# Design review: a minibinder for an ABC transporter substrate-binding component

The starting design was a 76-residue minibinder, modelled against the substrate-binding component of an ABC-type transport system from Rhodobacterales, or possibly one domain of it. All structures and binding verdicts here were predicted, and none was measured.

Target sequence: MIASLPMYAFPATQAAEARLWAGIRDRLRQTGLDAPEHLTHAPGDLMAHWSDPGLLLSQTCGRPYKTYLHGKVQLVGTPDYGVEGCPPAHYRSLVVARADDPRTELAALRGARFAFNDPGSQSGWAALAAEAPEVLDGPRLETGSHRASVRAVREGRADFAAIDAVTYRHLAAAGESTGLRIVHATAPRPGLPLITGAAHDPAPIFDAARAAIAALSPSDRLRLGLVGLARIPAEDYLALPDP

Starting binder: GYTLDDLSDEQKEVLATLREQMGPGDEPHPEYTPDERAKALAKKLTKYLSEDDAYKVLQVYARNNPALLAAIDALR

Here is the predicted structure of the unmutated complex.
């Protein structure tokens, strides 16, 4: 039986995430459910991890959920990270470029060098491709992560990238966005849902997670950027545009 | 206004985390006006604290920055 929070794992958030998991774990155990002592870190192949029969809790992206996981895993709930310009438990991509780049608007970036984490990413690829596909006419650099995309833009290996707004918040707090400017924010979409495997009842997991979030200290909530937990129906994830 | 001794231990932890994420409150920000900065800070903290507790933490955060402190006070 495994649990992980792989989508927003940073050095600065590690202790707060461990306290959050301890709160979820203890509440599940108090209801008679088995739960692992610790989160799995660096789970490797995420699709294999999310598909594991022993999956008790993880977090996934809306696009892997829509495309591959729907019908195989169950939605638990969607964390609300209080993303600026978004409804509760929604998020967006931030299109970022170097602050000294004279191209201050999205349309001006047409043909420029685009960095993206991977082609299956909602926030790093699909959201911008659906909204303004013409901007992506230029060279493309697959970097493997949002962090690597930000670094590629800072270092001049690319000109712009689309970055998950929650990830960018953490990168900015770590000083990794220095010298960058936000050029555009994409339309809000449902946030990254918590999921459980087919063998588990999602309802007690939702209750435990919601209560554990509410019990976090304000400093832990501030560090995680975590406001609450909402139910977003599967239909909203299935309605995500295909690029 | 408020000093560090007016904050609870929990509020001191929030202040420390805020300083890590946003930098020191006592210096002008290179990109934002005091009004813009005050709005962003208040928006950020009121997600996690009551308005009164957020205001209290922000007054300590900005105590040595009169322009920012005035902007925070104006949001009340």
């Amino acid at each position: 039986m495994i649990a992980s929070l792989p989508m927003y794992a940073f050095p600065a958030t590690q202790a707060a995430e461990a306290r959050l998991w301890a709160g979820i774990r203890d509440r599940l155990r108090q209801t008679g459910l088995d739960a692992p002592e610790h989160l799995t870190h660096a789970p490797g192949d995420l699709m294999a991890h999310w598909s594991d029969p022993g999956l008790l809790l993880s977090q996934t992206c809306g696009r892997p959920y829509k495309t591959y996981l729907h019908g195989k895993v169950q939605l638990v709930g969607t964390p609300d990270y209080g993303v600026e310009g978004c409804p509760p438990a929604h998020y967006r991509s931030l299109v970022v470029a170097r602050a000294d780049d004279p191209r201050t608007e999205l349309a001006a970036l047409r043909g420029a060098r685009f960095a993206f984490n991977d082609p299956g990413s909602q926030s790093g690829w699909a959201a911008l491709a659906a909204e303004a596909p013409e901007v992506l006419d230029g060279p493309r650099l697959e970097t493997g992560s949002h962090r690597a995309s930000v670094r590629a833009v800072r270092e001049g290996r690319a000109d712009f990238a689309a970055i998950d707004a929650v990830t960018y918040r953490h990168l900015a707090a770590a000083g990794e966005s220095t010298g960058l400017r936000i050029v555009h924010a994409t339309a809000p979409r449902p946030g990254l849902p918590l999921i459980t495997g087919a063998a588990h009842d999602p309802a007690p997991i939702f209750d435990a997670a919601r209560a554990a979030i509410a019990a976090l200290s304000p400093s832990d909530r501030l560090r995680l950027g975590l406001v609450g937990l909402a139910r977003i129906p599967a239909e909203d994830y299935l309605a995500l545009p295909d690029p | 206004g408020y000093t560090l001794d007016d904050l609870s231990d929990e509020q001191k932890e929030v202040l420390a985390t805020l300083r890590e994420q946003m930098g020191p409150g006592d210096e002008p920000h290179p990109e934002y006006t005091p009004d813009e900065r005050a709005k962003a800070l208040a928006k950020k903290l009121t997600k996690y604290l009551s308005e009164d507790d957020a205001y209290k933490v922000l007054q300590v955060y900005a105590r040595n920055n009169p322009a920012l402190l005035a902007a925070i006070d104006a949001l009340r």

The binder laid two helices against the target's Pro218–Arg223 helix and nearby residues. From its first helix, Glu10 and Val14 rested on target Pro218, Glu13 hydrogen-bonded to Ser219, Thr17 and Glu20 engaged Arg223, and Gln21 met Ala173 and Leu222. From its second, Lys44, Leu45 and Tyr48 gathered around target Leu222, while Lys43 and Lys47 reached the loop carrying Gly82 and Glu84.

Every mutation was made in the binder, on the current lead (the best design so far), and judged against that lead.

## p.Glu20Lys

With p.Glu20Lys, in the first helix, the modelled interface improved. Glu20 had formed a salt bridge with target Arg223, whereas lysine only grazed Ala173. Binder Glu13 picked up the bridge to Arg223, and binder Lys47 and Tyr48 lost contact with target Val227. Arg223 may have been better paired with Glu13 than with Glu20. This mutant became the lead.

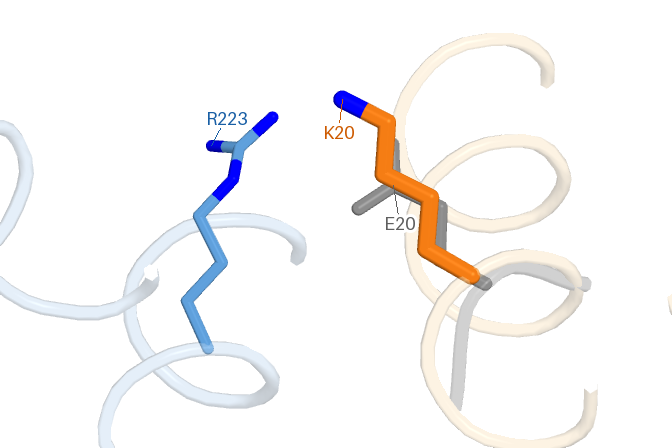
The p.Glu20Lys site near target Arg223, with the old side chain in gray, the new one in orange and target residues in blue. Throughout, dashed lines are the polar contacts of just the one model drawn; a bond that most other predictions lack is treated as absent in the text.

## p.Thr17Val

The calculation favored p.Thr17Val, also in the first helix. Threonine had lain against target Leu222 and Arg223 and hydrogen-bonded to the latter. Valine, similar in shape, kept the packing without the bond. A methyl group probably suited the leucine and the arginine's hydrocarbon stem better than a hydroxyl did. The mutation was carried forward.

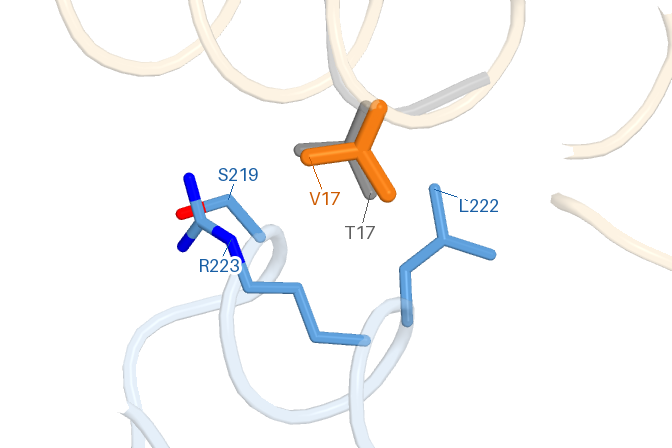
The p.Thr17Val site with target Ser219, Leu222 and Arg223.

## p.Glu13Val

The first-helix mutant p.Glu13Val was far less likely to bind, by the model. Glu13 had touched target Ser219 and paired with Arg223; with valine, the binder could not be placed reliably. Valine lacks both the reach and the charge for that pairing, a plausible cause. The lead stood.

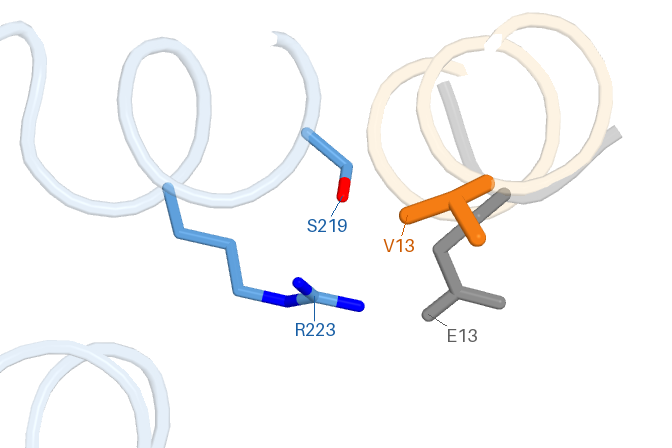
The p.Glu13Val mutant laid onto the earlier pose, with target Ser219 and Arg223.

## p.Lys43Ala

In the second helix, p.Lys43Ala left the prediction about level. The lysine's salt bridge to target Glu84 disappeared, and alanine made no lasting contact. The bridge therefore seemed to contribute little, as is common for ion pairs exposed to water. The lead kept Lys43.

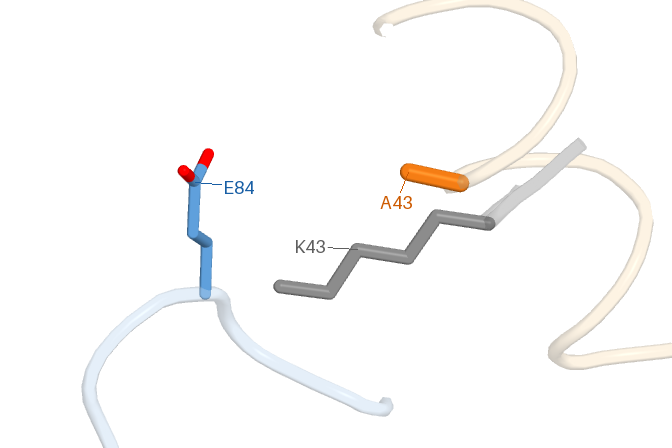
The p.Lys43Ala site with target Glu84.

## p.Val14Lys

The p.Val14Lys mutant was expected to be a much weaker binder and was dropped. Valine had nestled from the first helix against target Pro218 and Ser219, and lysine yielded no dependable binding geometry. A long, charged side chain probably could not be accommodated so close to the target helix.

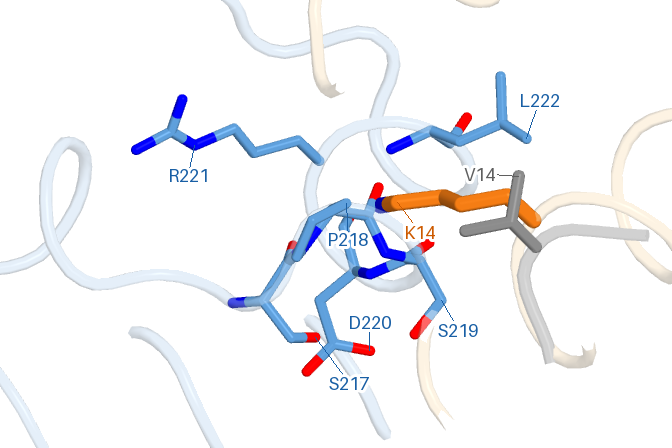
The p.Val14Lys mutant laid onto the earlier pose, with target Ser217 through Leu222.

## p.Lys44Glu

The second-helix charge reversal p.Lys44Glu was superior by the score. Glutamate retained the lysine's contact with target Leu222 and added a salt bridge to Arg169. Binder Gln21 also gained a hydrogen bond to Arg169, binder Tyr48 reached target Pro218, and binder Lys47 no longer sat close to the like charge of Arg169. The acid apparently turned an unfavorable neighbor into a partner. This mutant took over as lead.

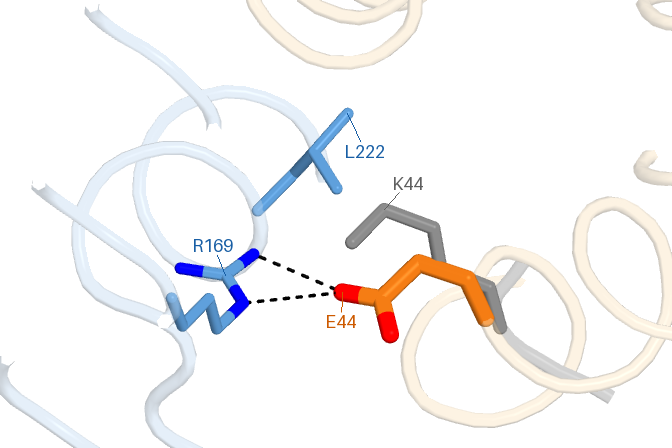
The p.Lys44Glu site with target Arg169 and Leu222.

## p.Leu45Phe

The modelled interface deteriorated sharply with p.Leu45Phe, which was not kept. Leucine had packed from the second helix onto target Leu222, but phenylalanine held no consistent contact. Binder Gln21 and Glu44 lost their bonds to Arg169, and Lys43 its bridge to Glu84, although Tyr48 gained target Val227. The rigid ring may have fitted poorly and shifted the helix.

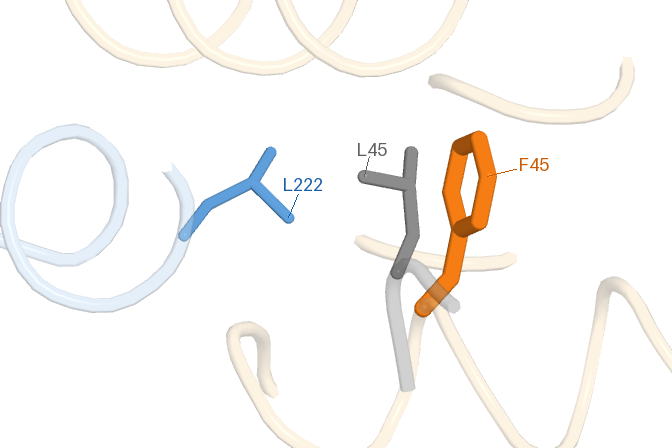
The p.Leu45Phe site with target Leu222.

## p.Val17Gln

The calculation strongly disfavored p.Val17Gln, so Val17 stayed. Where valine had covered target Leu222 and Arg223, glutamine left the binder's placement uncertain. Because the polar threonine had been tolerated here, polarity alone seemed an incomplete explanation: the site probably wanted a short, branched side chain.

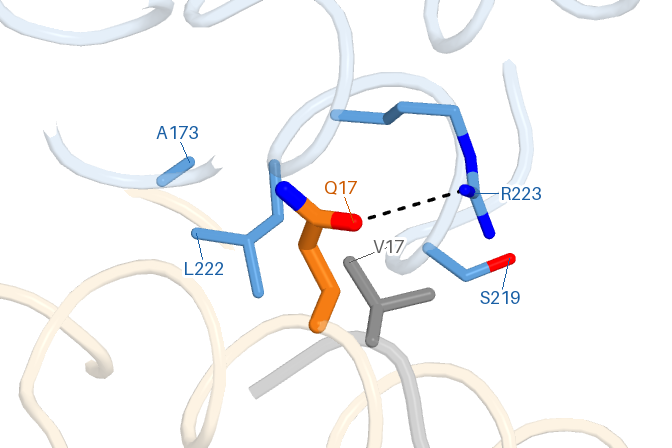
The p.Val17Gln site with target Ala173, Ser219, Leu222 and Arg223.

## p.Glu44Trp

The p.Glu44Trp mutant was far inferior by the score and was set aside. Tryptophan lay against target Arg169 and Leu222 but could not form the glutamate's salt bridge. Binder Gln21 lost its bond to Arg169, Lys47 left target Val227, and Tyr48 traded Pro218 for Val227. Added bulk apparently could not replace the charge pairing.

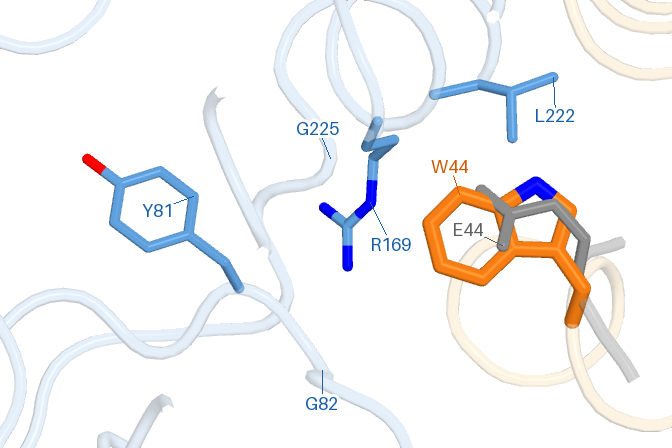
The p.Glu44Trp site with target Tyr81, Gly82, Arg169, Leu222 and Gly225.

## p.Leu18Arg

By the model, p.Leu18Arg made binding much less likely. This first-helix leucine had only brushed target Leu222, and arginine packed against it more fully. However, binder Glu44 lost both Leu222 and Arg169, Gln21 lost its bond to Arg169, and Lys47 again lay near that positive charge. The new arginine may have displaced Glu44 or competed for it. Leu18 was retained.

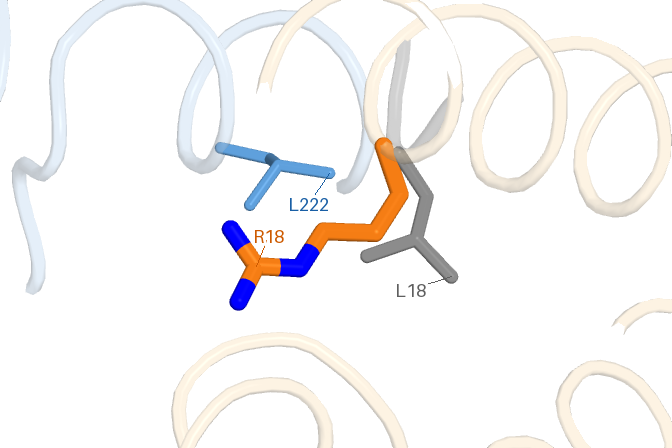
The p.Leu18Arg site with target Leu222.

## p.Val14Phe

Much weaker binding was predicted for p.Val14Phe, leaving the lead unchanged. The valine's fit against target Pro218 and Ser219 gave way to a complex the model could not settle. With a charged and a hydrophobic replacement both faring badly, limited room was the simplest inference.

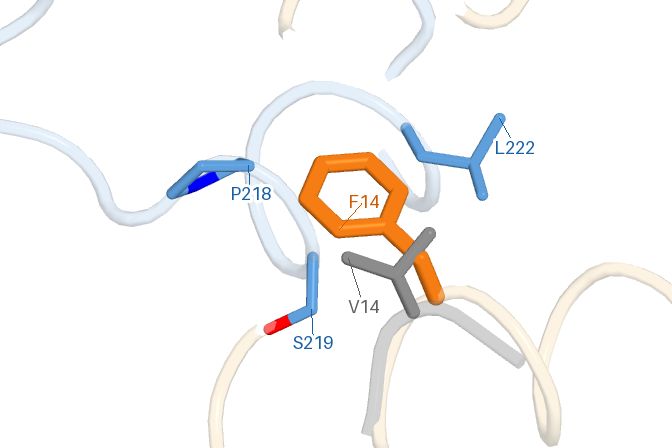
The p.Val14Phe mutant laid onto the earlier pose, with target Pro218, Ser219 and Leu222.

## p.Lys20Ala

The p.Lys20Ala mutant was about as likely to bind as the lead, by the model. Alanine, like lysine, just skimmed target Ala173. This suggested that the earlier gain at position 20 came from removing glutamate rather than adding a positive charge. Lys20 remained.

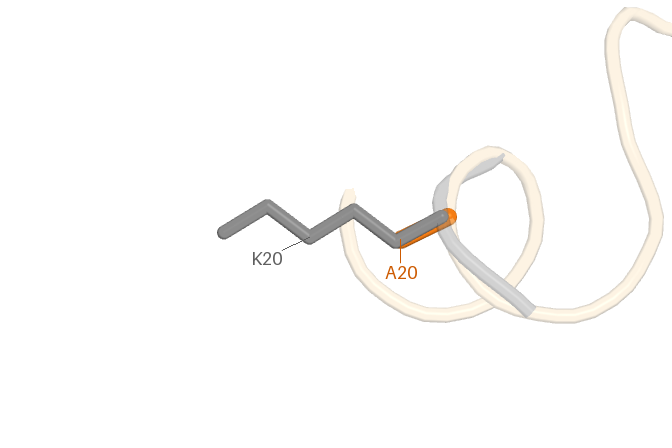
The p.Lys20Ala site, with no target residue close enough to be drawn.

## p.Glu44Asp

Shortening the acid with p.Glu44Asp was heavily disfavored by the calculation. Aspartate formed no bridge to target Arg169 and scarcely reached Leu222. Binder Gln21 lost its bond to Arg169, Lys47 lay close to that arginine, and Tyr48 exchanged target Pro218 for Val227. The charge seemed useful only with glutamate's extra methylene to deliver it, and the lead kept Glu44.

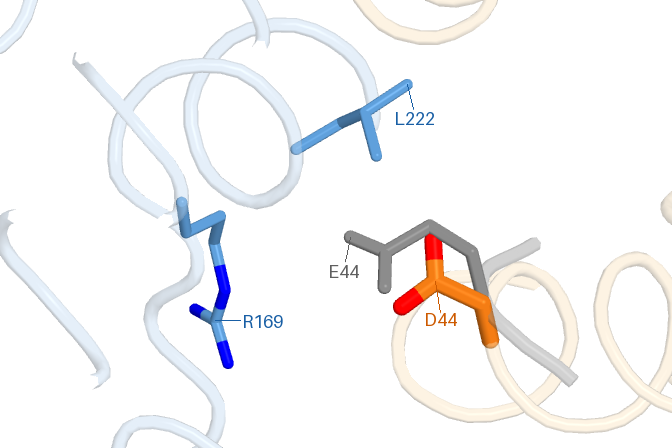
The p.Glu44Asp site with target Arg169 and Leu222.

## p.Lys47Ile

The second-helix mutation p.Lys47Ile gave a far inferior score and was discarded. Lysine had hydrogen-bonded to the backbone of target Gly82 and leaned on Gly82 and Val227; with isoleucine, no trustworthy pose emerged. Isoleucine's side chain cannot donate that bond, and its branching may also have suited the helix and the space poorly.

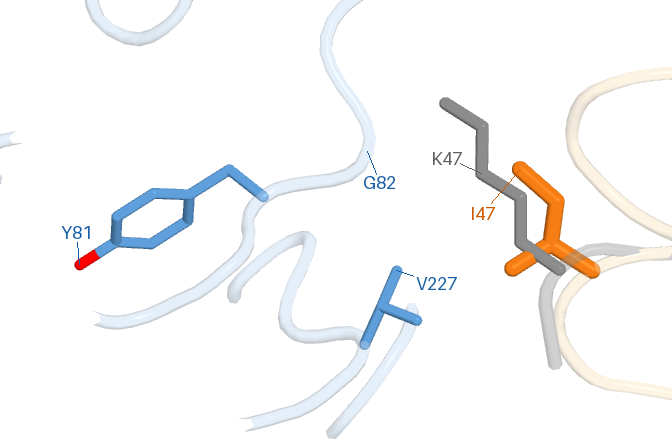
The p.Lys47Ile site with target Tyr81, Gly82 and Val227.

## p.Glu13Gln

With p.Glu13Gln, the design was expected to bind far more weakly, and the lead held. Glutamine nearly matches the shape of the glutamate that had met target Ser219 and Arg223, yet the docking became unreliable. Together with the valine result, this pointed to the negative charge facing Arg223 as the important feature.

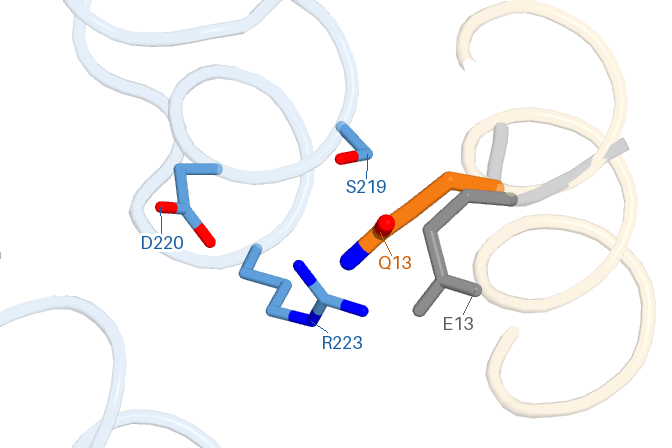
The p.Glu13Gln mutant laid onto the earlier pose, with target Ser219, Asp220 and Arg223.

## p.Tyr48Phe

On p.Tyr48Phe, in the second helix, the modelled interface deteriorated greatly, and the mutant was not adopted. Tyrosine had covered target Pro218, Arg221, Leu222 and Gly225. Phenylalanine kept most of these but exchanged Pro218 for Val227, while binder Gln21 and Glu44 lost their bonds to Arg169. The hydroxyl had shown no hydrogen bond to the target in the lead, so the contacts did not fully explain its importance.

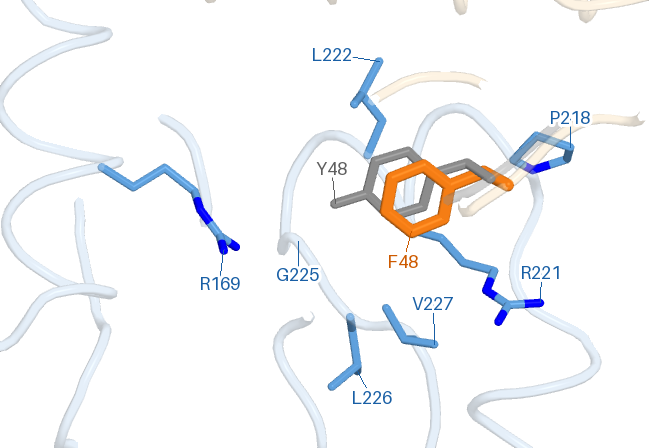
The p.Tyr48Phe site with target Arg169, Pro218, Arg221, Leu222, Gly225, Leu226 and Val227.

## The resulting design

The best design carried p.Thr17Val, p.Glu20Lys and p.Lys44Glu. It was expected to be a much stronger binder than the starting design, and its interface was predicted with confidence.

Final binder: GYTLDDLSDEQKEVLAVLRKQMGPGDEPHPEYTPDERAKALAKELTKYLSEDDAYKVLQVYARNNPALLAAIDALR

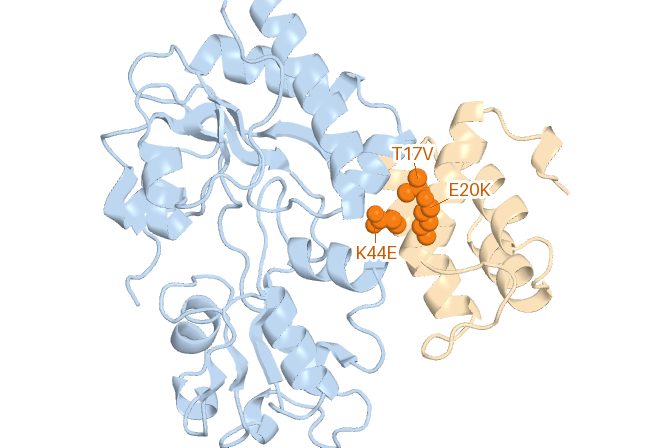
The whole final complex, with the target in pale blue, the binder in pale orange and the side chains that differ from the start as orange spheres.

## What the predictions favored for this target

The predictions favored close, nonpolar packing around target Pro218 and Leu222: compact valines at binder positions 14 and 17, leucine at 45, and tyrosine rather than phenylalanine at 48. Binder Glu10 and Leu49 also met Pro218 but were never varied.

Around that patch, they favored an acid for each of two target arginines: binder Glu13 for Arg223, and Glu44, with its full length, for Arg169. The untested Gln21 also bonded to Arg169, and that bond vanished in every heavily disfavored mutant that still had a dependable pose. Binder Lys47, reaching the backbone of target Gly82, was preferred to isoleucine. Positions 20 and 43 accepted alanine with little change.

The changes to avoid, by the model, were larger side chains at binder positions 14, 17 and 45, arginine at 18, glutamate at 20, and any loss of charge or reach at 13 and 44.